# Nanobody designs against a four helix bundle protein from Segetibacter aerophilus

Target sequence: MVILGIPIHKTVTKFELQKGTKKFHVDVLKLCTYYPKNAAGYETAKQLIRAAGSVGANYRAACRGKSKADFIYKIEVVLEEADKSLYWLEISKEAELLPLSE

Starting nanobody, numbered sequentially along the chain: EVQLVESGGGLVQAGGFLRLSCELRGSTSFLVLAAWFRQAPGKEREFVAGMGLFPLYAEFVKGRFTISRDNAKSTVYLQMSSLKPEDTAIYFCARIQGPLVSVFPEAYKYWGRGTQVTVSS

Modelled complex:
């Protein structure tokens, strides 16, 4: 019954989440400058940027939602895109597409 | 077999600073994902801050604490400033299993032993 990964309690504000998701998107853009300039690098970076951008964009859309059902639906999209972002980051490291320090 | 080791706690005067560290030992993940909770005597653990794919802070933090990570050292840091007596608690680190932070202690399986922070007036 616990909703993981998304605070649904008064503990965390909409402002803090919008700030966090924006920071994530910016951090990913900076990270992508380190990808190799070949097919593996280009495609992996593209997928990561798309997923990371979707996290922020969908959270902002959820904040503008007109109903609880719409909010929940959009938050589930945020979770999906966050998981995709993690996947591409894991692939990037396992395939050695990025420096170890990043 | 993942072990979380907190350090950096201690006694400090109101208005002071502390930096807590949480090292995740035995983890094979390249991203260190962890959250900080705190528990004062007689109270339930409450969320303080977490570092998932991005940082997240409880409202009571109000910009006083900053969470950061060092993936090479498998460590998450909580820099605490402008400390108040009500910040006195045992601070626990917990491993985040998914991509996003949860504010609910029930969502976490792996916890450190905690580090005491005491803020005197």
């Amino acid at each position: 019954m616990v909703i993981l990964g998304i605070p649904i309690h008064k503990t965390v504000t909409k402002f803090e989440l919008q700030k966090g998701t924006k920071k994530f998107h910016v951090d990913v853009l900076k990270l992508c400058t380190y990808y190799p300039k070949n097919a593996a690098g280009y495609e992996t970076a593209k997928q990561l940027i798309r997923a990371a951008g979707s996290v922020g964009a969908n959270y902002r859309a959820a904040c503008r939602g007109k109903s609880k059902a719409d909010f929940i639906y959009k938050i589930e999209v945020v979770l999906e895109e966050a998981d995709k972002s993690l996947y591409w980051l894991e692939i990037s490291k396992e395939a050695e597409l990025l420096p170890l320090s990043e | 077999e993942v072990q979380l080791v907190e350090s950096g706690g201690g006694l400090v005067q109101a208005g002071g600073f502390l930096r807590l560290s949480c090292e995740l030992r035995g983890s094979t993940s390249f991203l260190v994902l962890a959250a900080w909770f705190r528990q004062a005597p007689g109270k339930e653990r409450e969320f303080v801050a977490g570092m998932g794919l991005f940082p997240l802070y409880a409202e009571f933090v109000k910009g006083r604490f900053t969470i950061s990570r060092d993936n090479a050292k498998s460590t998450v840091y909580l820099q605490m400033s402008s400390l108040k007596p009500e910040d006195t608690a045992i601070y626990f680190c917990a491993r985040i299993q998914g991509p996003l932070v949860s504010v609910f202690p029930e969502a976490y399986k792996y916890w450190g032993r905690g580090t005491q922070v005491t803020v005197s007036s």

Every structure here, like every gain, loss or tie, is computed rather than measured.

## Round 1

When it comes to p.Phe54Pro/p.Tyr57Phe, predicted binding gets worse. In the baseline, the starting design, CDR2's Phe54 lies against target Leu17, Gly20, Thr21 and Phe24, while Tyr57 only grazes the target. The variant cannot be placed reliably. A helical glycine leaves room for a flat ring, and proline probably cannot cover that patch, although the two edits are not separated.

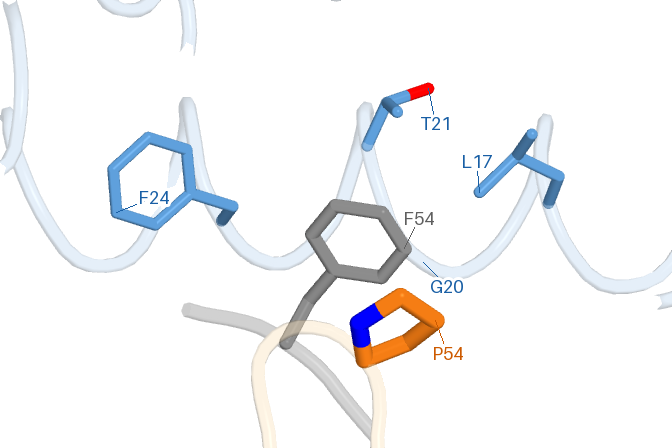
The p.Phe54Pro edit beside target Leu17, Gly20, Thr21 and Phe24, with the old side chain gray, the new one orange and target residues blue. Here and below, any dashes link polar atoms that lie close in one sampled model; only those that persist from model to model count as bonds in the text.

## Round 2

The substitution set p.Pro99Leu/p.Val101Asp is predicted to underperform the baseline. Pro99 in CDR3 sits against target Ala82, Asp83 and Leu86, and Val101 brushes target Gly5. No dependable binding mode emerges. Leucine may be too bulky so close to the helix, or the new charge may be unwelcome.

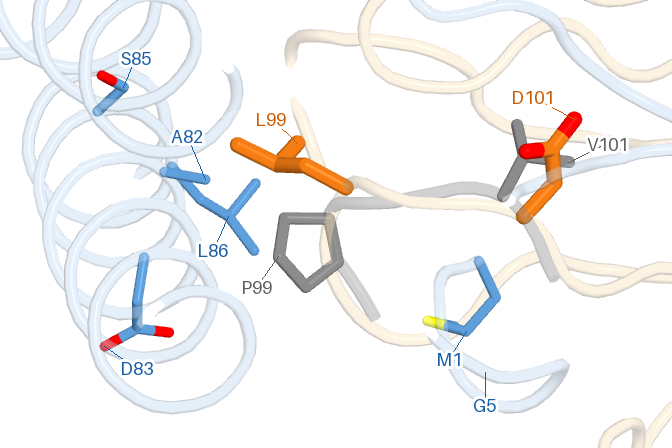
The p.Pro99Leu/p.Val101Asp edits near target Gly5, Ala82, Asp83 and Leu86.

## Round 3

Probably, p.Leu100Ile/p.Ser102Phe/p.Ala107Val leaves the nanobody binding less tightly. Within CDR3, Leu100 rests on target Leu79 and Ala82, Ser102 skims target Ile3 and Gly5, and Ala107 has no stable partner. The variant's position is uncertain, so contacts cannot show which edit is responsible.

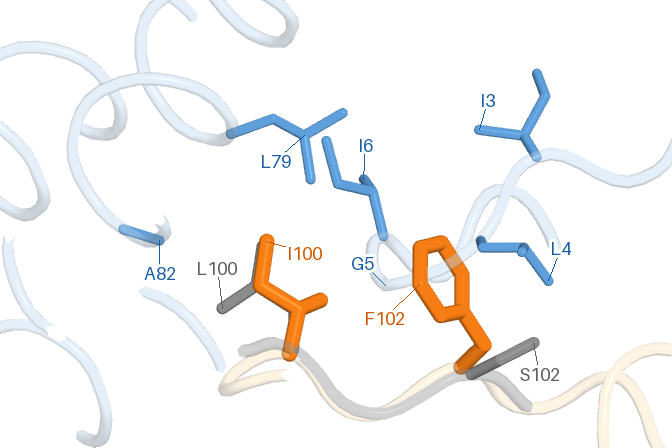
The p.Leu100Ile/p.Ser102Phe edits, laid onto the baseline pose, near target Ile3, Gly5, Leu79 and Ala82.

## Round 4

Predicted engagement of the target by the p.Leu53Val/p.Ser102Gly variant wanes. CDR2's Leu53 spans target Phe24 and Ala82, on two different helices. Without a reliable model of the variant, one can only infer that valine falls short of this nonpolar site or that glycine loosens CDR3.

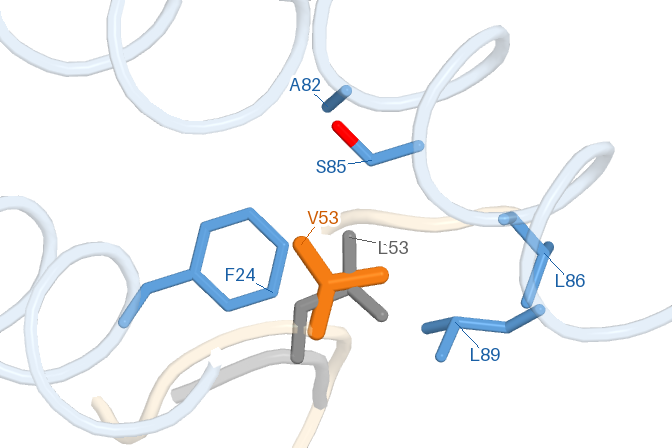
The p.Leu53Val edit near target Phe24, Ala82 and Leu86.

## Round 5

With p.Leu31Tyr/p.Ser102Asn, predicted binding gets far better. In CDR1, Leu31 only grazes target Leu86 and Leu89, whereas Tyr31 lies along target Leu89, Glu90 and Lys93, taking over the first two from the binder's Phe30. Asn102 makes no lasting contact. Tyrosine is the likelier contributor, since its ring can cover leucine and the aliphatic stems of charged residues while its hydroxyl tolerates water. Both edits enter the baseline.

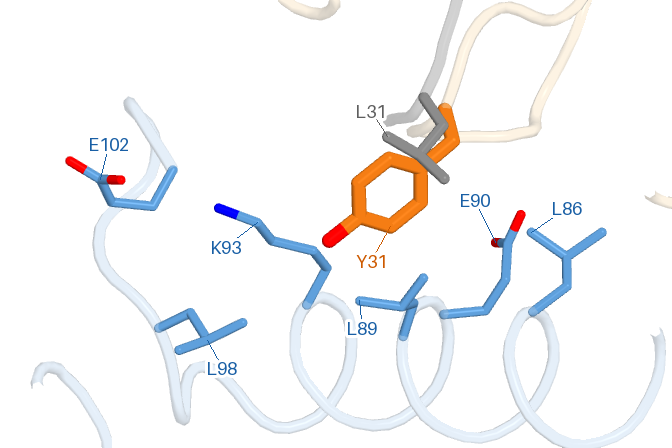
The p.Leu31Tyr edit beside target Leu86, Leu89, Glu90 and Lys93.

## Round 6

The set p.Ser29Gln/p.Tyr31Phe/p.Phe54Tyr falls far below the baseline in the predictions. Ser29 is only marginally in touch with target Glu90, but both rings are well engaged, and the variant has no trustworthy pose. Tyr31 may need its hydroxyl in its charged surroundings, or a hydroxyl at binder position 54 may fit poorly against target Leu17 and Phe24. Neither explanation is tested alone.

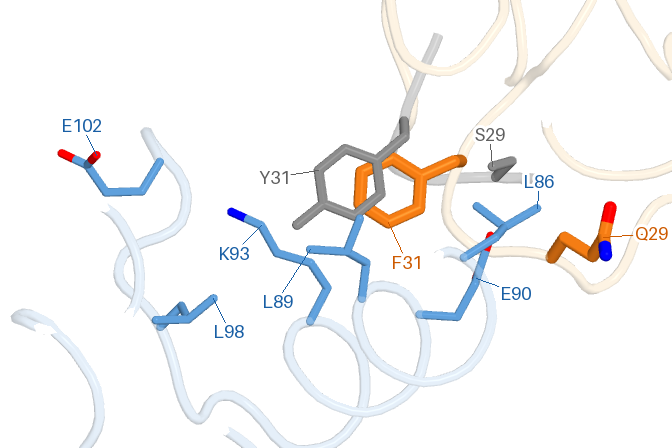
The p.Ser29Gln/p.Tyr31Phe edits near target Leu89, Glu90 and Lys93.

## Round 7

The p.Phe30His/p.Gly98Arg/p.Leu100Ile variant is expected to bind more tightly. Where Phe30 meets only target Lys93, His30 also reaches Glu90 and Glu94, and its backbone hydrogen-bonds to Glu90. In CDR3, Gly98 scarcely meets the target, whereas Arg98 forms a salt bridge with target Asp83, lies against Leu79 and hydrogen-bonds to that leucine's backbone. Ile100 keeps target Leu79 and Ala82 and adds Leu4.

Histidine and arginine plausibly suit this acidic helix, though the credit is shared. Isoleucine, also present in round 3, is evidently acceptable in this setting. All three edits carry forward.

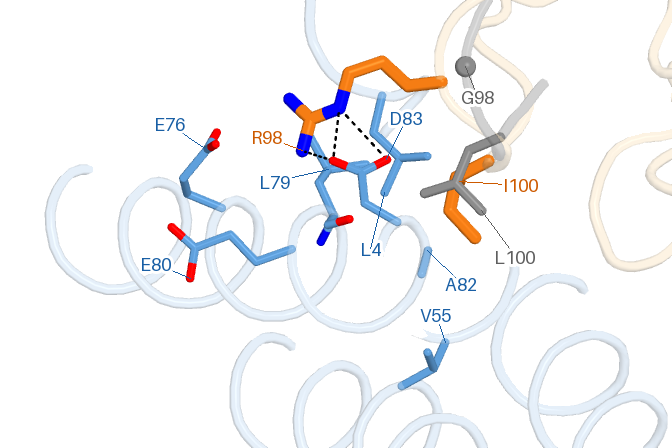
The p.Gly98Arg/p.Leu100Ile edits beside target Leu4, Leu79, Ala82 and Asp83.

## Round 8

Modelled engagement by the p.Ile96Leu/p.Pro99Ala variant intensifies. CDR3 position 96 makes no steady contact before or after. Ala99 retains proline's packing against target Ala82 and Leu86 and adds a backbone hydrogen bond to Asp83, plausibly through the amide hydrogen that proline lacks.

The binder's Tyr31 gains a backbone hydrogen bond to target Glu90 and its Leu33 meets target Leu86, while Arg98 loses its bond to target Leu79. An indirect contribution from Leu96 remains possible. Both edits join the baseline.

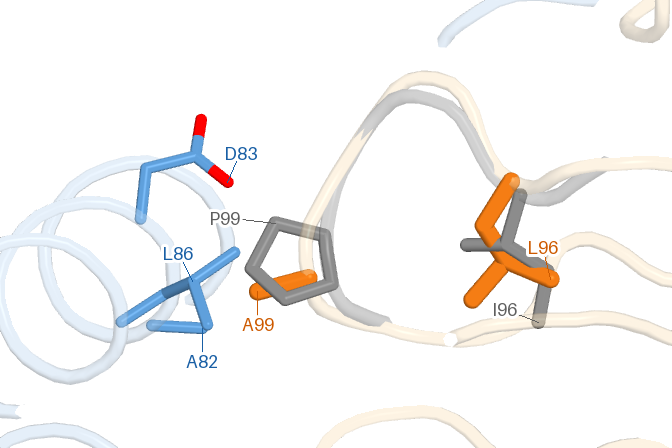
The p.Ile96Leu/p.Pro99Ala edits, with target Ala82, Asp83 and Leu86.

## Round 9

As for p.Asn102Asp/p.Ala107Gln, predicted binding stays about where it was. In the current baseline, Asn102 touches target Gly5 and Ala107 touches Val2. Asp102 moves to target Ile3, Gln107 only brushes Met1, and the binder's Leu56 loses target Val12. Contacts with the target's N-terminal loop appear fairly interchangeable. Neither edit is kept.

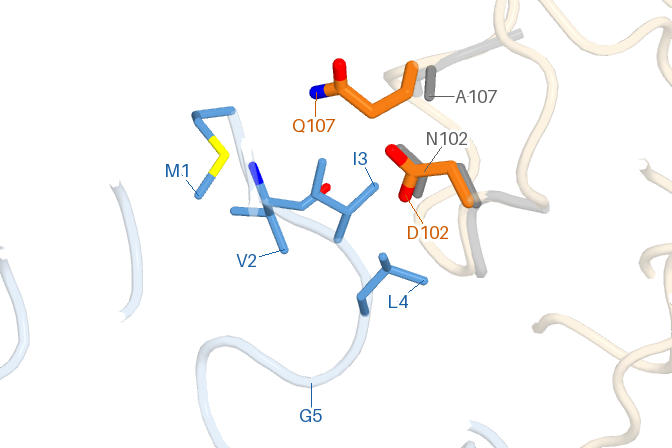
The p.Asn102Asp/p.Ala107Gln edits near target Met1, Val2, Ile3 and Gly5.

## Round 10

The set p.Leu53Lys/p.Tyr57Val/p.Glu59Arg is predicted to underperform the baseline by a wide margin. In CDR2, Leu53 now contacts target Phe24, Ala82 and Leu86, and Tyr57 lightly touches Thr11 and Val12. Glu59 pairs backbone to backbone with target Thr11 and rests on Thr13. No convincing complex results. Burying lysine's charge in a nonpolar site is a likely cost, though the other edits may add to it.

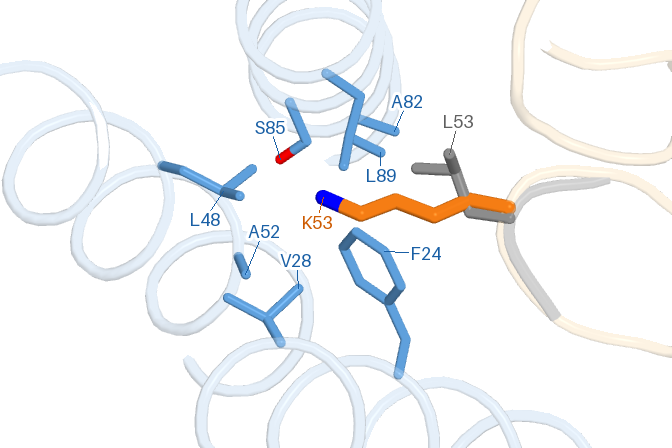
The p.Leu53Lys edit, laid onto the baseline pose, near target Phe24, Ala82 and Leu89.

## Round 11

Probably, p.Leu53Ser/p.Ala99Gly leaves the nanobody binding far less tightly. Both original side chains lie against target Ala82 and Leu86, and the variant finds no reliable placement. Serine offers little nonpolar surface, while glycine removes a methyl group and makes the loop more flexible, so both may weaken the same patch.

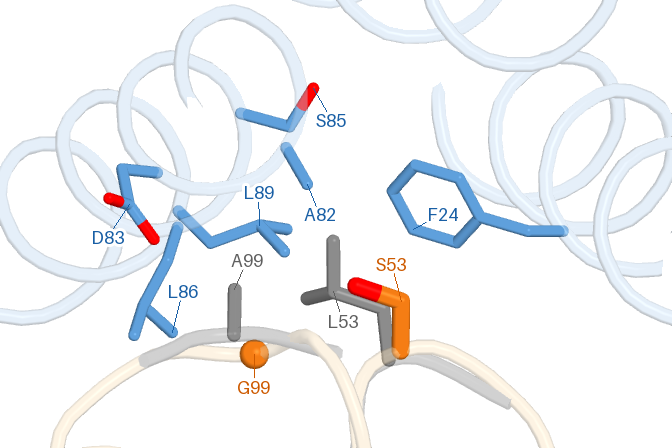
The p.Leu53Ser/p.Ala99Gly edits, laid onto the baseline pose, near target Phe24, Ala82, Asp83 and Leu86.

## Round 12

Predicted engagement by the p.Pro55Asp/p.Arg98Pro variant wanes sharply. Baseline Arg98 forms salt bridges with target Glu76 and Asp83 and lies along Leu79, and Pro98 replaces none of this. The backbone hydrogen bonds from Tyr31 to target Glu90 and from Ala99 to target Asp83 also disappear. CDR2 position 55 has no steady contact either way. Losing the charge pairing is the most visible cost, but either edit could also reshape its loop.

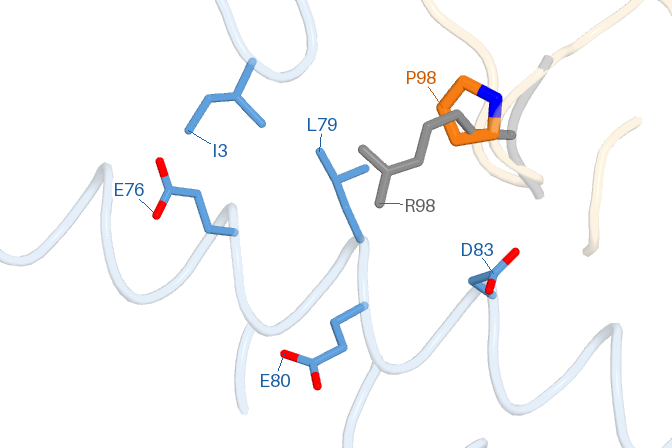
The p.Arg98Pro edit near target Glu76, Leu79 and Asp83.

## Round 13

When it comes to p.Tyr31Asp/p.Glu106Val, predicted binding gets far worse. Asp31 gains a salt bridge with target Lys93 but gives up tyrosine's broad contact with Leu86, Leu89, Glu90 and Lys93, along with the backbone bond. CDR3 position 106 remains unengaged. The binder's His30, Phe54 and Leu56 lose target Glu94, Leu17 and Val12, respectively. One charge pair seems a poor exchange for the ring's coverage.

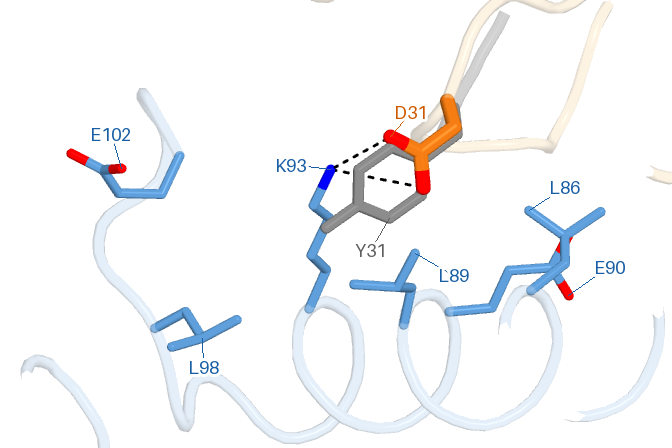
The p.Tyr31Asp edit beside target Leu86, Leu89, Glu90 and Lys93.

## Round 14

The set p.Ser29Asp/p.Asn102Leu roughly matches the baseline in the predictions. Asp29 brings a negative charge close to target Glu90, which serine only brushes, and Leu102 trades target Gly5 for Leu79. Repulsion and new packing may cancel, or both may matter little at the interface's edge. The baseline is unchanged.

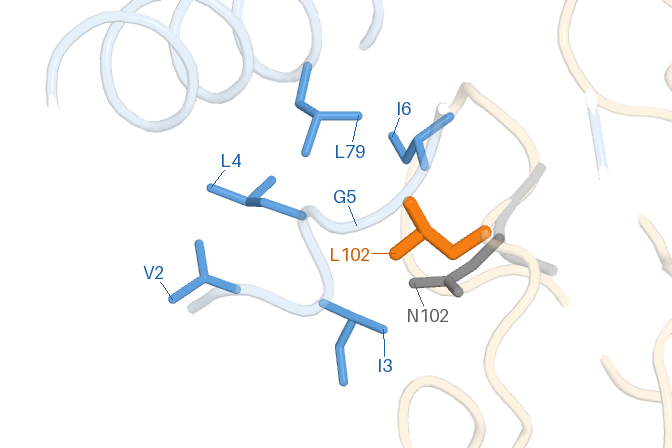
The p.Asn102Leu edit near target Gly5 and Leu79.

## Round 15

The p.Tyr31Arg/p.Leu56Phe variant is expected to bind far less tightly. It replaces the ring spanning target Leu86 to Lys93 and the CDR2 leucine that rests on target Val12 and Leu17, and it yields no credible pose. Arginine might pair with target Glu90, but would also approach Lys93 and cover the leucines less well. Phenylalanine may separately crowd its site.

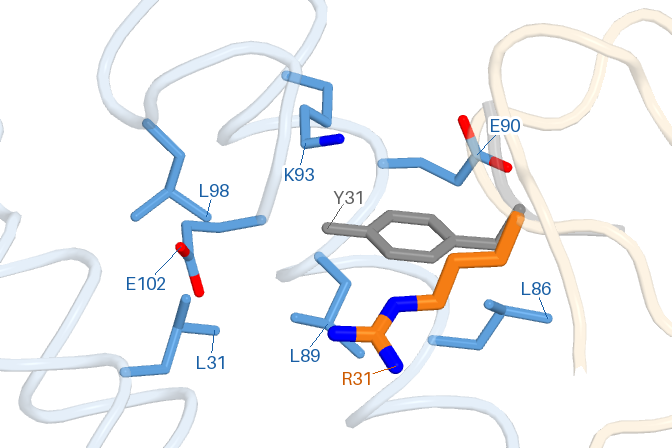
The p.Tyr31Arg edit, laid onto the baseline pose, near target Leu86, Leu89, Glu90 and Lys93.

## Round 16

Modelled engagement by the p.His30Trp/p.Tyr31Ile/p.Tyr57Phe variant wanes. Trp30 contacts target Leu89, Glu90, Lys93 and Glu102 and hydrogen-bonds to the Leu89 backbone, in place of histidine's bond to Glu90 and contact with Glu94. Ile31 only grazes target Leu86, much like the original leucine, and Phe57 stays as peripheral as tyrosine. A larger ring next door apparently does not make up for losing Tyr31.

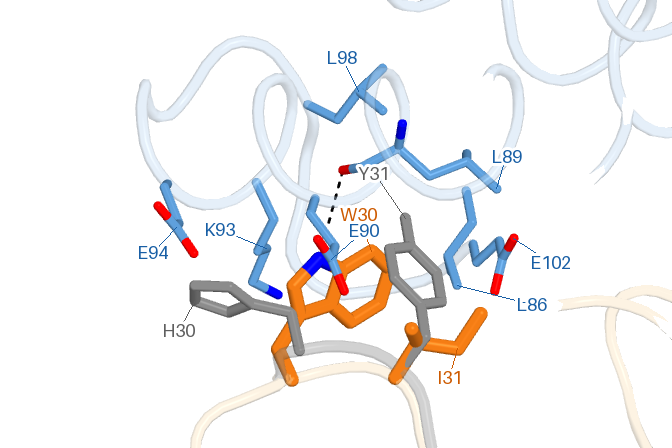
The p.His30Trp/p.Tyr31Ile edits beside target Leu86, Leu89, Glu90, Lys93 and Glu102.

## Round 17

With p.Pro55Asp/p.Ala58Thr/p.Ile100Val, predicted binding gets worse. Ile100 touches target Ile6, Leu79 and Ala82, but the shorter valine keeps only Leu79. Asp55 has no stable partner, and Thr58, like alanine, just skims target Thr11 and Val12.

Elsewhere, Tyr31 loses its backbone bond, framework Phe47 loses target Thr11, Phe54 loses target Leu17, and Glu59 comes close to the like-charged target Glu16. Both thinner packing and a shifted CDR2 may contribute.

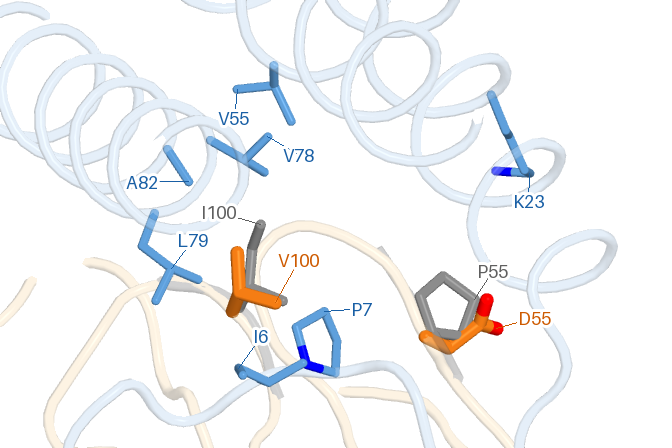
The p.Pro55Asp/p.Ile100Val edits, with target Ile6, Lys23, Leu79 and Ala82.

## Round 18

The set p.Leu53Phe/p.Pro55Ala is predicted to fall far short of the baseline. Phe53 keeps leucine's partners and adds target Ser85 and Leu89, yet the binder's Phe54 loses target Phe24 and Tyr31 loses its backbone bond to target Glu90. Ala55, like proline, has no steady contact. The larger ring may displace its neighbours, or Pro55 may be needed to shape CDR2: the same Tyr31 bond also vanishes in rounds 12 and 17, which replace this proline.

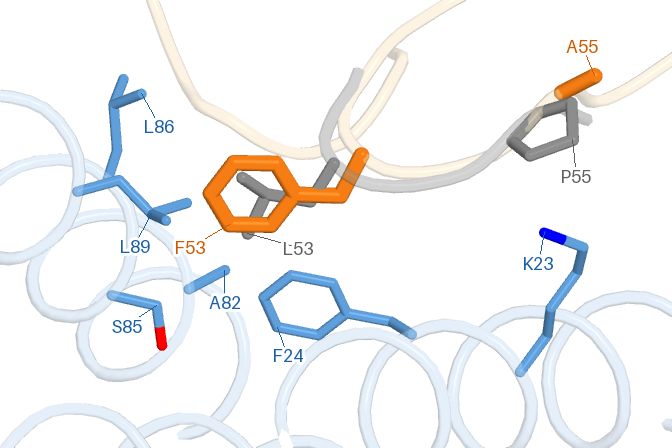
The p.Leu53Phe/p.Pro55Ala edits, with target Lys23, Phe24, Ala82, Ser85 and Leu89.

## What the predictions favor

The best design is the baseline from round 8, carrying p.Phe30His/p.Leu31Tyr/p.Ile96Leu/p.Gly98Arg/p.Pro99Ala/p.Leu100Ile/p.Ser102Asn. Its interface is modelled with confidence, and its predicted binding is far better than that of the starting design.

Final sequence: EVQLVESGGGLVQAGGFLRLSCELRGSTSHYVLAAWFRQAPGKEREFVAGMGLFPLYAEFVKGRFTISRDNAKSTVYLQMSSLKPEDTAIYFCARLQRAIVNVFPEAYKYWGRGTQVTVSS

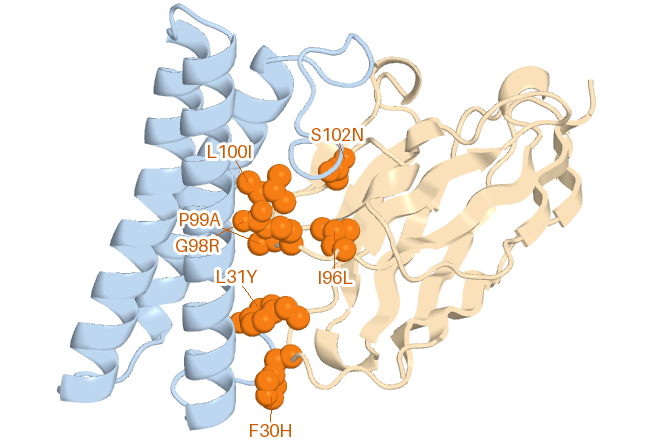
The whole final complex, with the target pale blue, the binder pale orange and the side chains that differ from the start shown as orange spheres.

Because every round combines edits, preferences at single positions remain inferences. Along the target helix running from Glu76 to Glu94, the predictions favor tyrosine at binder position 31 over Leu86, Leu89, Glu90 and Lys93, with a polar ring, His30, beside it. They favor a long positive side chain at 98 for target Glu76 and Asp83, a small residue with a free backbone amide at 99, and isoleucine at 100 against target Ile6, Leu79 and Ala82.

In CDR2, they favor a medium-sized nonpolar leucine at 53 between target Phe24, Ala82 and Leu86, and phenylalanine at 54 over target Gly20. Binder Phe47, Leu56 and Glu59 hold the target loop at Thr11 to Thr13. Binder positions 29, 102 and 107 appear to allow some variation.

The changes to avoid are those that recur in poorer designs: replacing Tyr31 or Phe54, making position 53 smaller, larger or charged, and removing Pro55 despite its lack of steady contact. Stripping side-chain bulk or charge from positions 98 to 100 of the final design also fares badly. The predictions do not favor a new contact that comes at the expense of this shared fit.